Researcher: The target is the group 2 truncated hemoglobin YjbI from Pseudomonadota.

Target sequence: MSQKTPYELMGKEEGIRAFAAAFYDAMDELPEAEHVRKMHAQSLTDIKEKLFEYLNGWFGGPHLYQEKYGSICLTDPHKPYKISESARDEWLLCWDKALDTVGASDELRTMLKDPIFRMADFMVNDREDTKAS

Starting nanobody, numbered sequentially like the target: QVQLVESGGGVVQPGRSLRLSCAASGFTSGYLAMGWYRQAPGKQRELVASIFAFGGNTYYADSVKGRFTISRDNSKNTMYLQMNSLKPEDTAVYYCAKAEPSPERPFYEVWGQGTQVTVSS

Co-folded model of the target and the binder:
């Protein structure tokens, strides 16, 4: 096998579940992630499971989220967010911490780096050059 | 903001094929899921197939597995649904949809207007 999917590289369902848990554990525990943590409900149990289910398909495994919910996106209602560049960076910090926690290889990190940054950056709606108004 | 326009619907006999297209325009993240839903008269809208923009992974509802194929052409920003061996129960309005990040919620569905597929003898 000349190249593995992120699903295989992260340890399939078991590894991706551990990663999703580690991501939100980091968000809950790191003082540096306080702003992004406040955007989430008091309990992170439901969102950990949903993230695992979604990532399983995104990384190349079975599409657990689509099979369970019949939807292409995470559909939990949320309040509108102000998502700044610093909130993006807090989110990415939790992502990187979770990669460390599960022992992600350099190959896996390289595969995910640009897609994850672009997705997180695309959500930014409160950029520094627009705060003056 | 992304806009989605479906095309390729029509009236066909059972056993025939149709190919649906979904053209996307405007800003898009490029990495989240896209999919086809369908809604038959008096039924709830259901996810028929989905694909992740970042990888070639696909999902199909049990009712269409082996007959339908979802695909993307990233150079044309277009998603396709090849529908083979069509059956009367496939009769529905088919909608393409794309997940996008948004300020109002982490992920948000953008929908096309729908294209009618009618399979009748």
């Amino acid at each position: 096998m000349s190249q593995k999917t992120p699903y295989e590289l992260m340890g399939k369902e078991e590894g991706i579940r551990a990663f999703a848990a580690a991501f939100y554990d980091a968000m809950d525990e790191l003082p540096e992630a306080e702003h992004v943590r406040k955007m989430h409900a008091q309990s992170l149990t439901d969102i950990k499971e949903k993230l695992f289910e979604y990532l399983n398909g995104w990384f190349g495994g079975p599409h657990l989220y689509q099979e369970k919910y019949g939807s292409i996106c995470l559909t939990d209602p949320h309040k509108p967010y102000k998502i700044s560049e610093s909130a993006r960076d807090e989110w990415l910090l939790c992502w990187d911490k979770a990669l460390d926690t599960v022992g992600a290889s350099d190959e896996l990190r390289t595969m995910l780096k640009d897609p994850i940054f672009r997705m997180a950056d695309f959500m930014v709606n409160d950029r520094e050059d627009t705060k003056a108004s | 903001q992304v806009q989605l326009v479906e095309s390729g619907g029509g009236v066909v006999q059972p056993g025939r094929s149709l190919r649906l297209s979904c053209a996307a325009s405007g800003f898009t993240s490029g990495y989240l899921a896209m999919g086809w839903y369908r809604q038959a008269p008096g039924k709830q809208r259901e996810l028929v197939a989905s694909i992740f923009a970042f990888g070639g992974n696909t999902y199909y509802a049990d009712s269409v597995k082996g007959r339908f194929t979802i695909s993307r052409d990233n150079s044309k920003n277009t998603m396709y649904l090849q529908m083979n061996s069509l059956k009367p129960e496939d009769t529905a309005v088919y909608y393409c949809a794309k997940a996008e990040p948004s300020p109002e919620r982490p992920f948000y569905e953008v929908w096309g207007q729908g294209t009618q597929v009618t399979v009748s003898s």

Modeller: However plausible, the structures and binding effects that follow are computed predictions, not measurements.

Researcher: If the nanobody were built with Gly35Arg, would it beat the starting design, our baseline, at binding the target?

Modeller: Probably not; it is predicted to fall far short. The binder's Gly35, in CDR1, just grazes target Ile72, and with arginine there is no reliable bound pose. A long, charged side chain may not fit where glycine sits.

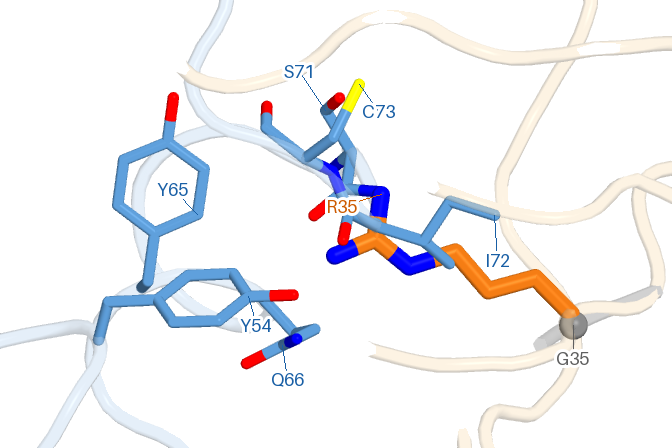
Gly35Arg is laid onto the earlier pose near target Tyr54, Gln66 and Ile72, with the old residue gray, the new orange and the target's residues blue. In every panel, a dashed line is a polar contact in that particular model; only those that persist from model to model count as bonds in the text.

Researcher: Do Leu32Phe and Ala99Tyr tighten or loosen the modelled complex?

Modeller: They loosen it. In the baseline, Leu32 of CDR1 rests on target Met119, and Ala99 of CDR3 on target Ile72. The variant's placement is uncertain. Either new ring could crowd a contact suited to a smaller side chain.

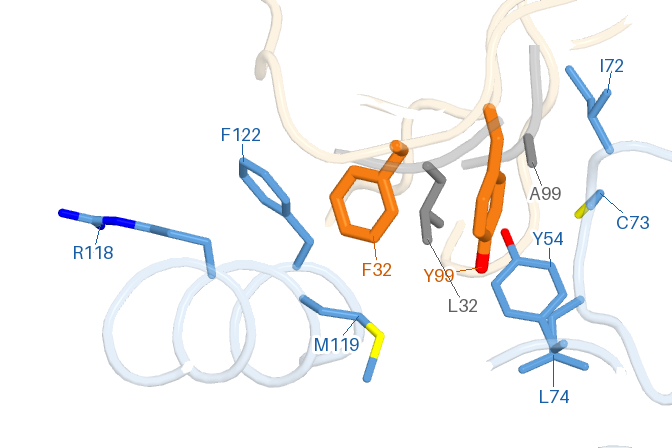
Leu32Phe and Ala99Tyr appear with target Ile72, Met119 and Phe122.

Researcher: Do Ser50Phe and Lys98Asp compromise binding?

Modeller: Yes, severely, in the prediction. The binder's Ser50, in CDR2, brushes target His63, Gln66 and Ile72, and Lys98 of CDR3 also skims that isoleucine. No dependable pose emerges. Added bulk or the reversed charge could be responsible.

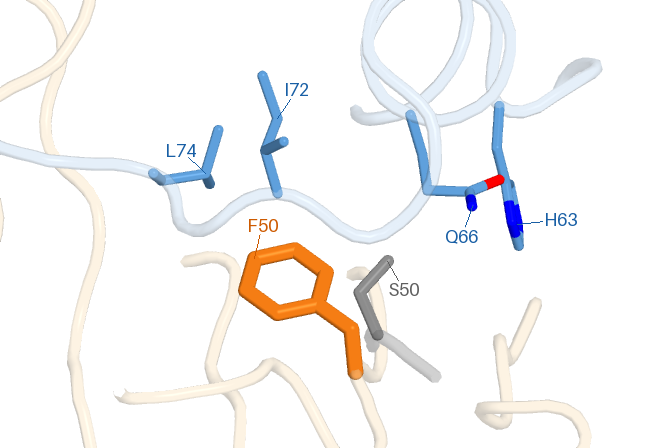
Ser50Phe is shown with target His63, Gln66 and Ile72.

Researcher: In which direction do Phe52Ser and Glu104Lys push predicted binding?

Modeller: Downward. Phe52 of CDR2 nestles among target Tyr54, Gly57, Trp58, His63 and Gln66, whereas Glu104 of CDR3 hardly reaches target Pro80. Removing the ring from that aromatic patch seems the likelier cause, but the substitutions come together and the new pose is unresolved.

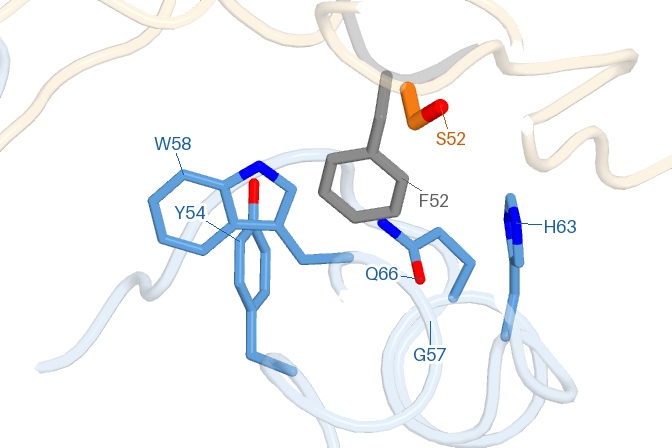
Phe52Ser is overlaid on the earlier pose beside target Tyr54, Trp58 and His63.

Researcher: Would a Phe107Gly variant bind better than the baseline?

Modeller: Most likely, yes, by the prediction, and it becomes the baseline. Phe107 of CDR3 lies against target Cys73, Leu74 and Met119; glycine instead makes a backbone-to-backbone hydrogen bond with that leucine. The pose shifts: binder Phe54 reaches target Leu112, and binder Asn57 gains a backbone bond to target Gly60 and contact with Pro62, while binder Pro101 leaves target Phe122. Shedding the ring may let the loop settle closer.

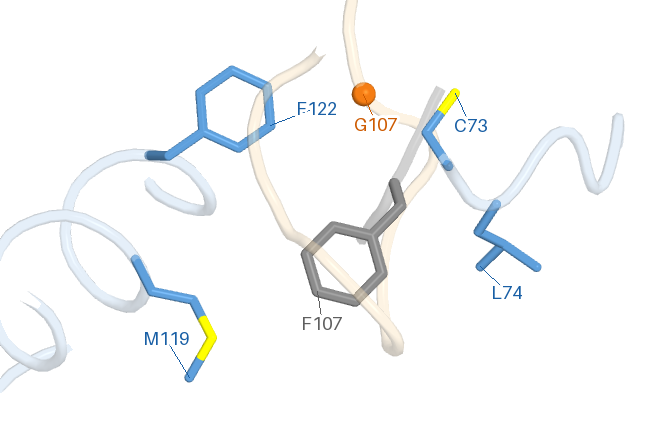
Phe107Gly appears with target Cys73, Leu74 and Met119.

Researcher: Is the computed complex tighter or looser with Phe52Leu and Pro101Ser?

Modeller: Looser. Leucine keeps target Gly57, Trp58 and His63 but misses Tyr54 and Gln66. In CDR3, residue 101 trades target Tyr54 and Trp58 for Phe122, and binder Glu104 loses hydrogen bonds to target His40 and Trp91. Both substitutions thin the packing on the aromatic patch, which may explain the decline.

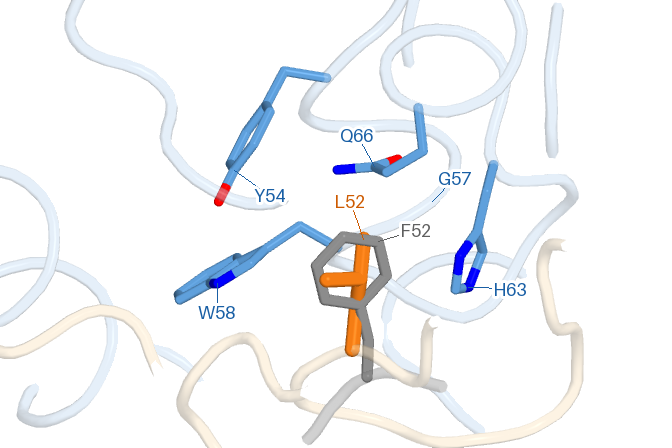
Phe52Leu is shown among target Tyr54, Trp58, His63 and Gln66.

Researcher: Are Thr58Glu and Ala97Ile expected to compromise binding?

Modeller: Yes, they are. Position 58 in CDR2 only grazes target His63 either way. Isoleucine in CDR3 presses on target Ile72, which alanine merely brushes. However, binder Asn57 loses its hold on target Gly60 and Pro62, and binder Phe27 replaces Tyr31 against target Arg118. A local gain may come at a cost elsewhere.

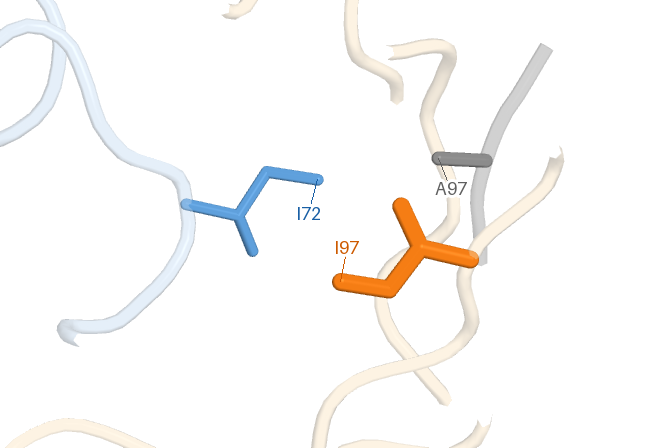
Ala97Ile is drawn beside target Ile72.

Researcher: Which way do Ser50Asp and Arg105Leu move binding?

Modeller: Sharply downward in the model, with no trustworthy pose. In this baseline, binder Ser50 hydrogen-bonds to target His63, and Arg105 of CDR3 leans on target Met123. Burying aspartate's charge could be costly, though this step cannot separate that from losing arginine.

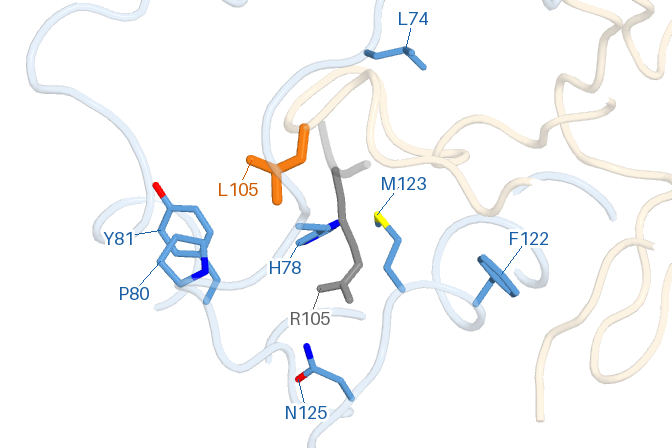
Arg105Leu appears with target Tyr81, Phe122 and Met123.

Researcher: If built, would a variant with Arg105Gly and Tyr108Arg beat the baseline?

Modeller: Probably not; they are predicted to be about even, so the baseline stays. In CDR3, position 105 exchanges packing on target Met123 for a hydrogen bond from its backbone to target Thr75, while position 108 keeps touching target Phe122. Binder Pro101 adds target Met119. The gains and losses plausibly cancel.

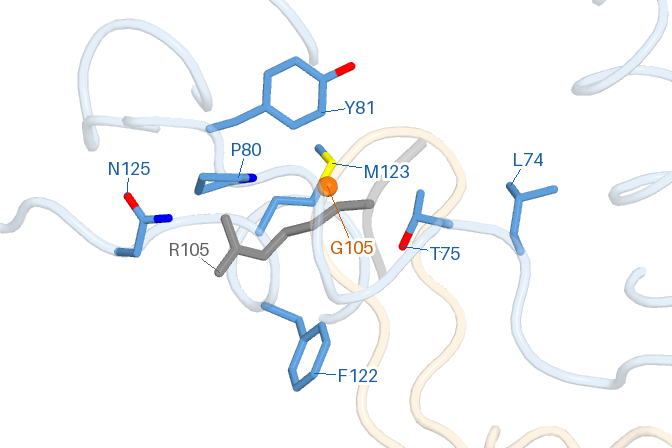
Arg105Gly is shown near target Thr75, Phe122 and Met123.

Researcher: In the model, do Ile51Val and Tyr59Arg tighten or loosen the complex?

Modeller: They loosen it. Both lie in CDR2, where position 51 scarcely meets target His63 before or after. Tyr59 spreads over target His63, Gln66 and Glu67; arginine keeps the histidine and glutamine and forms a salt bridge with the glutamate. Binder Glu104 also leaves target Ile47. A charge pair competing with water may not repay the lost ring.

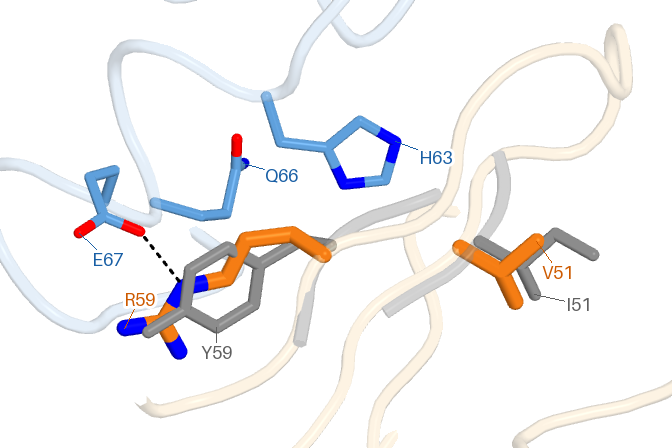
Ile51Val and Tyr59Arg appear with target His63, Gln66 and Glu67.

Researcher: Do Phe52Glu and Arg105Leu compromise predicted binding?

Modeller: Yes, badly, and the variant cannot be placed with confidence. Glutamate brings a charge where binder Phe52 fits among target Tyr54, Trp58 and His63, and leucine replaces the arginine resting on target Met123. A charge probably suits that aromatic patch poorly, but Arg105Leu also features in an earlier steep decline, so either could be responsible.

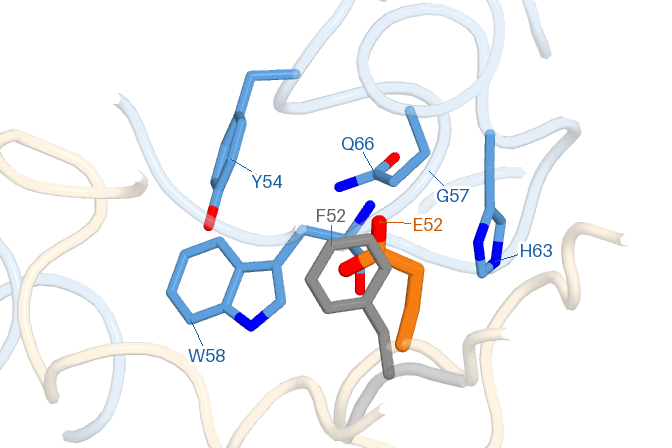
Phe52Glu is laid onto the earlier pose among target Tyr54, Trp58, His63 and Gln66.

Researcher: In which direction does Tyr31Arg push binding?

Modeller: Downward, as computed. Tyr31 of CDR1 hydrogen-bonds to target Asp114 and, through its backbone, to target Trp58, while lying against target Pro115 and Arg118. Arginine finds no lasting partner, perhaps partly because the target's nearby arginine repels it.

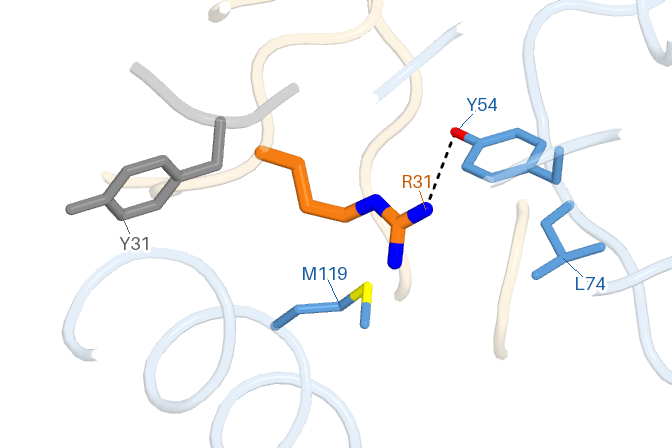
Tyr31Arg is shown with the old binder laid onto the new pose, near target Tyr54, Leu74 and Met119.

Researcher: Assuming a Phe52Gly variant were built, would it beat the baseline?

Modeller: Probably not; it is predicted to fall short. The ring's broad packing dwindles to faint contact with target Gly57 and His63, and binder Asn57 loses its backbone bond to target Gly60. Binder Ala53 picks up target Trp58, but a methyl group is apparently a poor replacement.

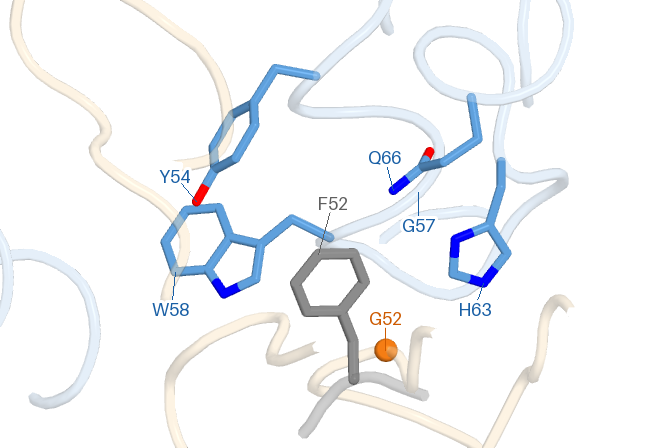
Phe52Gly appears among target Tyr54, Gly57, Trp58 and His63.

Researcher: Do Phe52Met and Thr58Glu tighten or loosen the modelled complex?

Modeller: They tighten it, and both substitutions carry forward. Methionine holds target Gly57, Trp58 and His63, giving up Tyr54 and Gln66, while binder Glu58 skims target His63 as threonine does. Binder Phe54 loses target Trp58, and binder Asn57 its backbone bond to target Gly60. The contacts do not explain the gain.

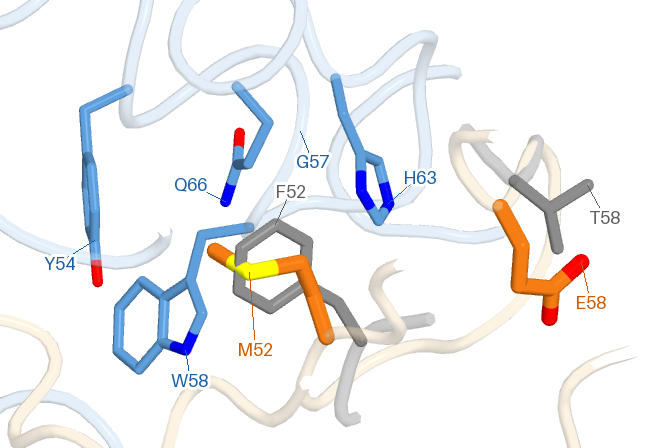
Phe52Met and Thr58Glu are drawn with target Gly57, Trp58 and His63.

Researcher: Does Met52Phe alone compromise binding relative to this baseline?

Modeller: Yes, in the prediction it does. The ring regains target Tyr54 and Gln66, and binder Phe54 recovers target Trp58, though binder Asn57 loses target Pro62. Methionine is therefore preferred in this setting despite its narrower reach, possibly because it flexes to suit the loop.

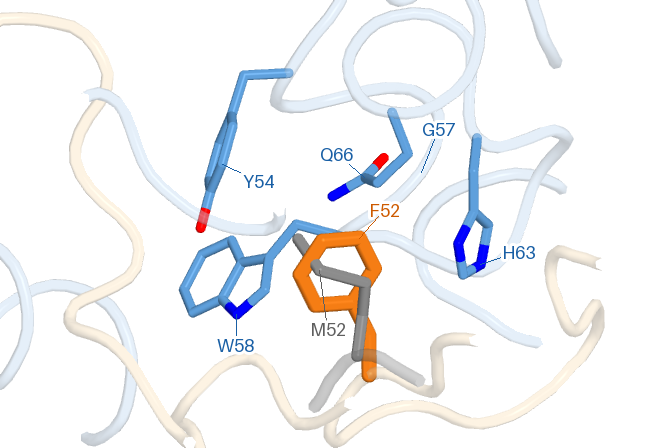
Met52Phe is shown beside target Tyr54, Trp58 and Gln66.

Researcher: Which way do Met52Phe and Gly55Leu together push predicted binding?

Modeller: Upward, making this the baseline. Phenylalanine again reaches target Tyr54 and Gln66. Gly55 of CDR2 only brushes target Gly60, whereas leucine settles on target Phe59. The pose shifts: binder Leu32 gains target Met119 and binder Asn57 bonds to the backbone of target Gly57, while binder Tyr31 loses its hydrogen bonds. Only Leu55 distinguishes this variant from the previous one, so it earns the credit, probably by burying hydrophobic surface.

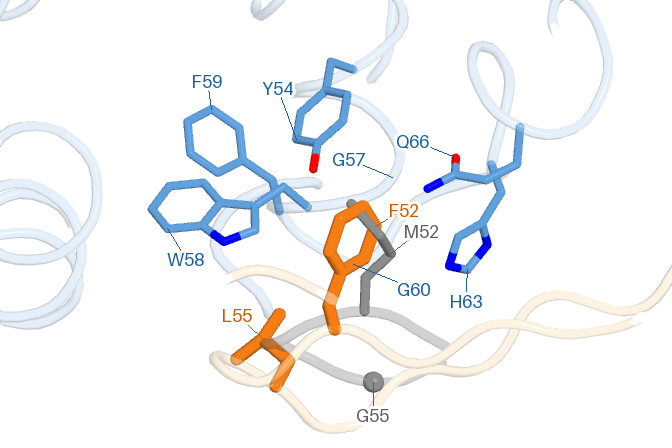
Met52Phe and Gly55Leu appear with target Tyr54, Trp58, Phe59 and Gly60.

Researcher: Assuming Phe52Leu and Gly107Phe were built in, would they beat that baseline?

Modeller: Probably not; binding is expected to fall short. Leucine retains only target Tyr54 and Trp58. Binder Gly107 now lightly meets target Cys73 and Thr75, and phenylalanine there presses on target Cys73, Leu74 and Met123. Meanwhile binder Phe54 trades target Pro6 and Leu112 for Arg118. Either substitution could be unseating CDR2.

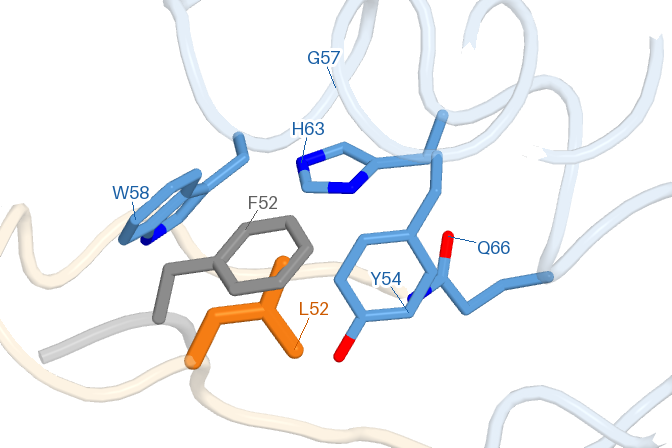
Phe52Leu is drawn with target Tyr54, Trp58 and His63.

Researcher: Do Leu55Glu and Ala99Trp tighten or loosen the computed complex?

Modeller: They loosen it greatly, leaving no convincing pose. Glutamate puts a charge where leucine covers target Phe59, and tryptophan puts a large ring where alanine meets target Ile72. Either mismatch could account for it.

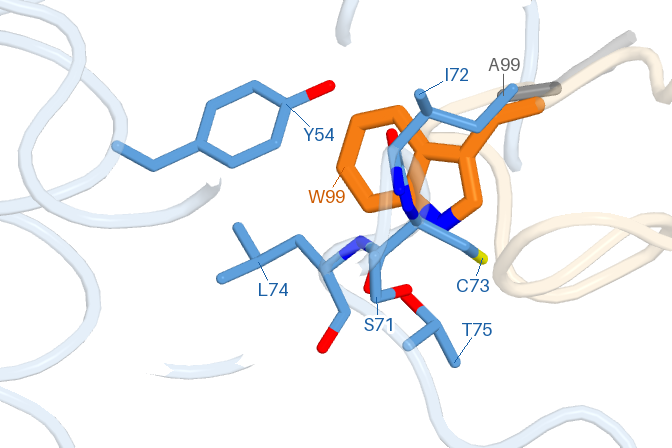
Ala99Trp is laid onto the earlier pose near target Ile72, Cys73 and Leu74.

Researcher: Which design comes out best overall?

Modeller: The one carrying Gly55Leu, Thr58Glu and Phe107Gly, with position 52 back at phenylalanine. It is predicted to bind far better than the start, with moderate confidence in its interface.

Its sequence: QVQLVESGGGVVQPGRSLRLSCAASGFTSGYLAMGWYRQAPGKQRELVASIFAFLGNEYYADSVKGRFTISRDNSKNTMYLQMNSLKPEDTAVYYCAKAEPSPERPGYEVWGQGTQVTVSS

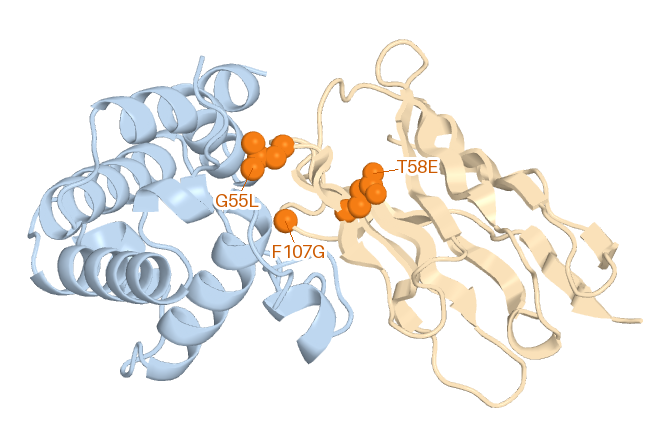
The whole final complex shows the target in pale blue and the binder in pale orange, with side chains that differ from the start as orange spheres.

Researcher: What does this target want from a binder?

Modeller: The predictions favor a hydrophobic CDR2: Phe52 against target Tyr54, Trp58 and His63, Phe54 against target Pro6, Trp58, Leu112 and Pro115, and Leu55 on target Phe59. Methionine also suits binder position 52, at least alongside Gly55. Binder Asn57 supplies hydrogen bonds, and Tyr59 lays a ring over target His63, Gln66 and Glu67. Binder Glu58 has no demonstrated benefit of its own.

Target Ile72 is held by the binder's small Ala99 and its framework Leu47 and Tyr37, the last through a hydrogen bond to the target's backbone. Binder Leu32 and Pro101 cover target Phe122, and glycine is favored over phenylalanine at binder position 107.

On the binder, the predictions argue against arginine at 31 or 35 and glycine at 52. Less certainly, because those substitutions come in pairs, they also discourage leucine, serine or glutamate at 52, large rings at 99, bulk or negative charge at 50, glutamate at 55, and leucine at 105.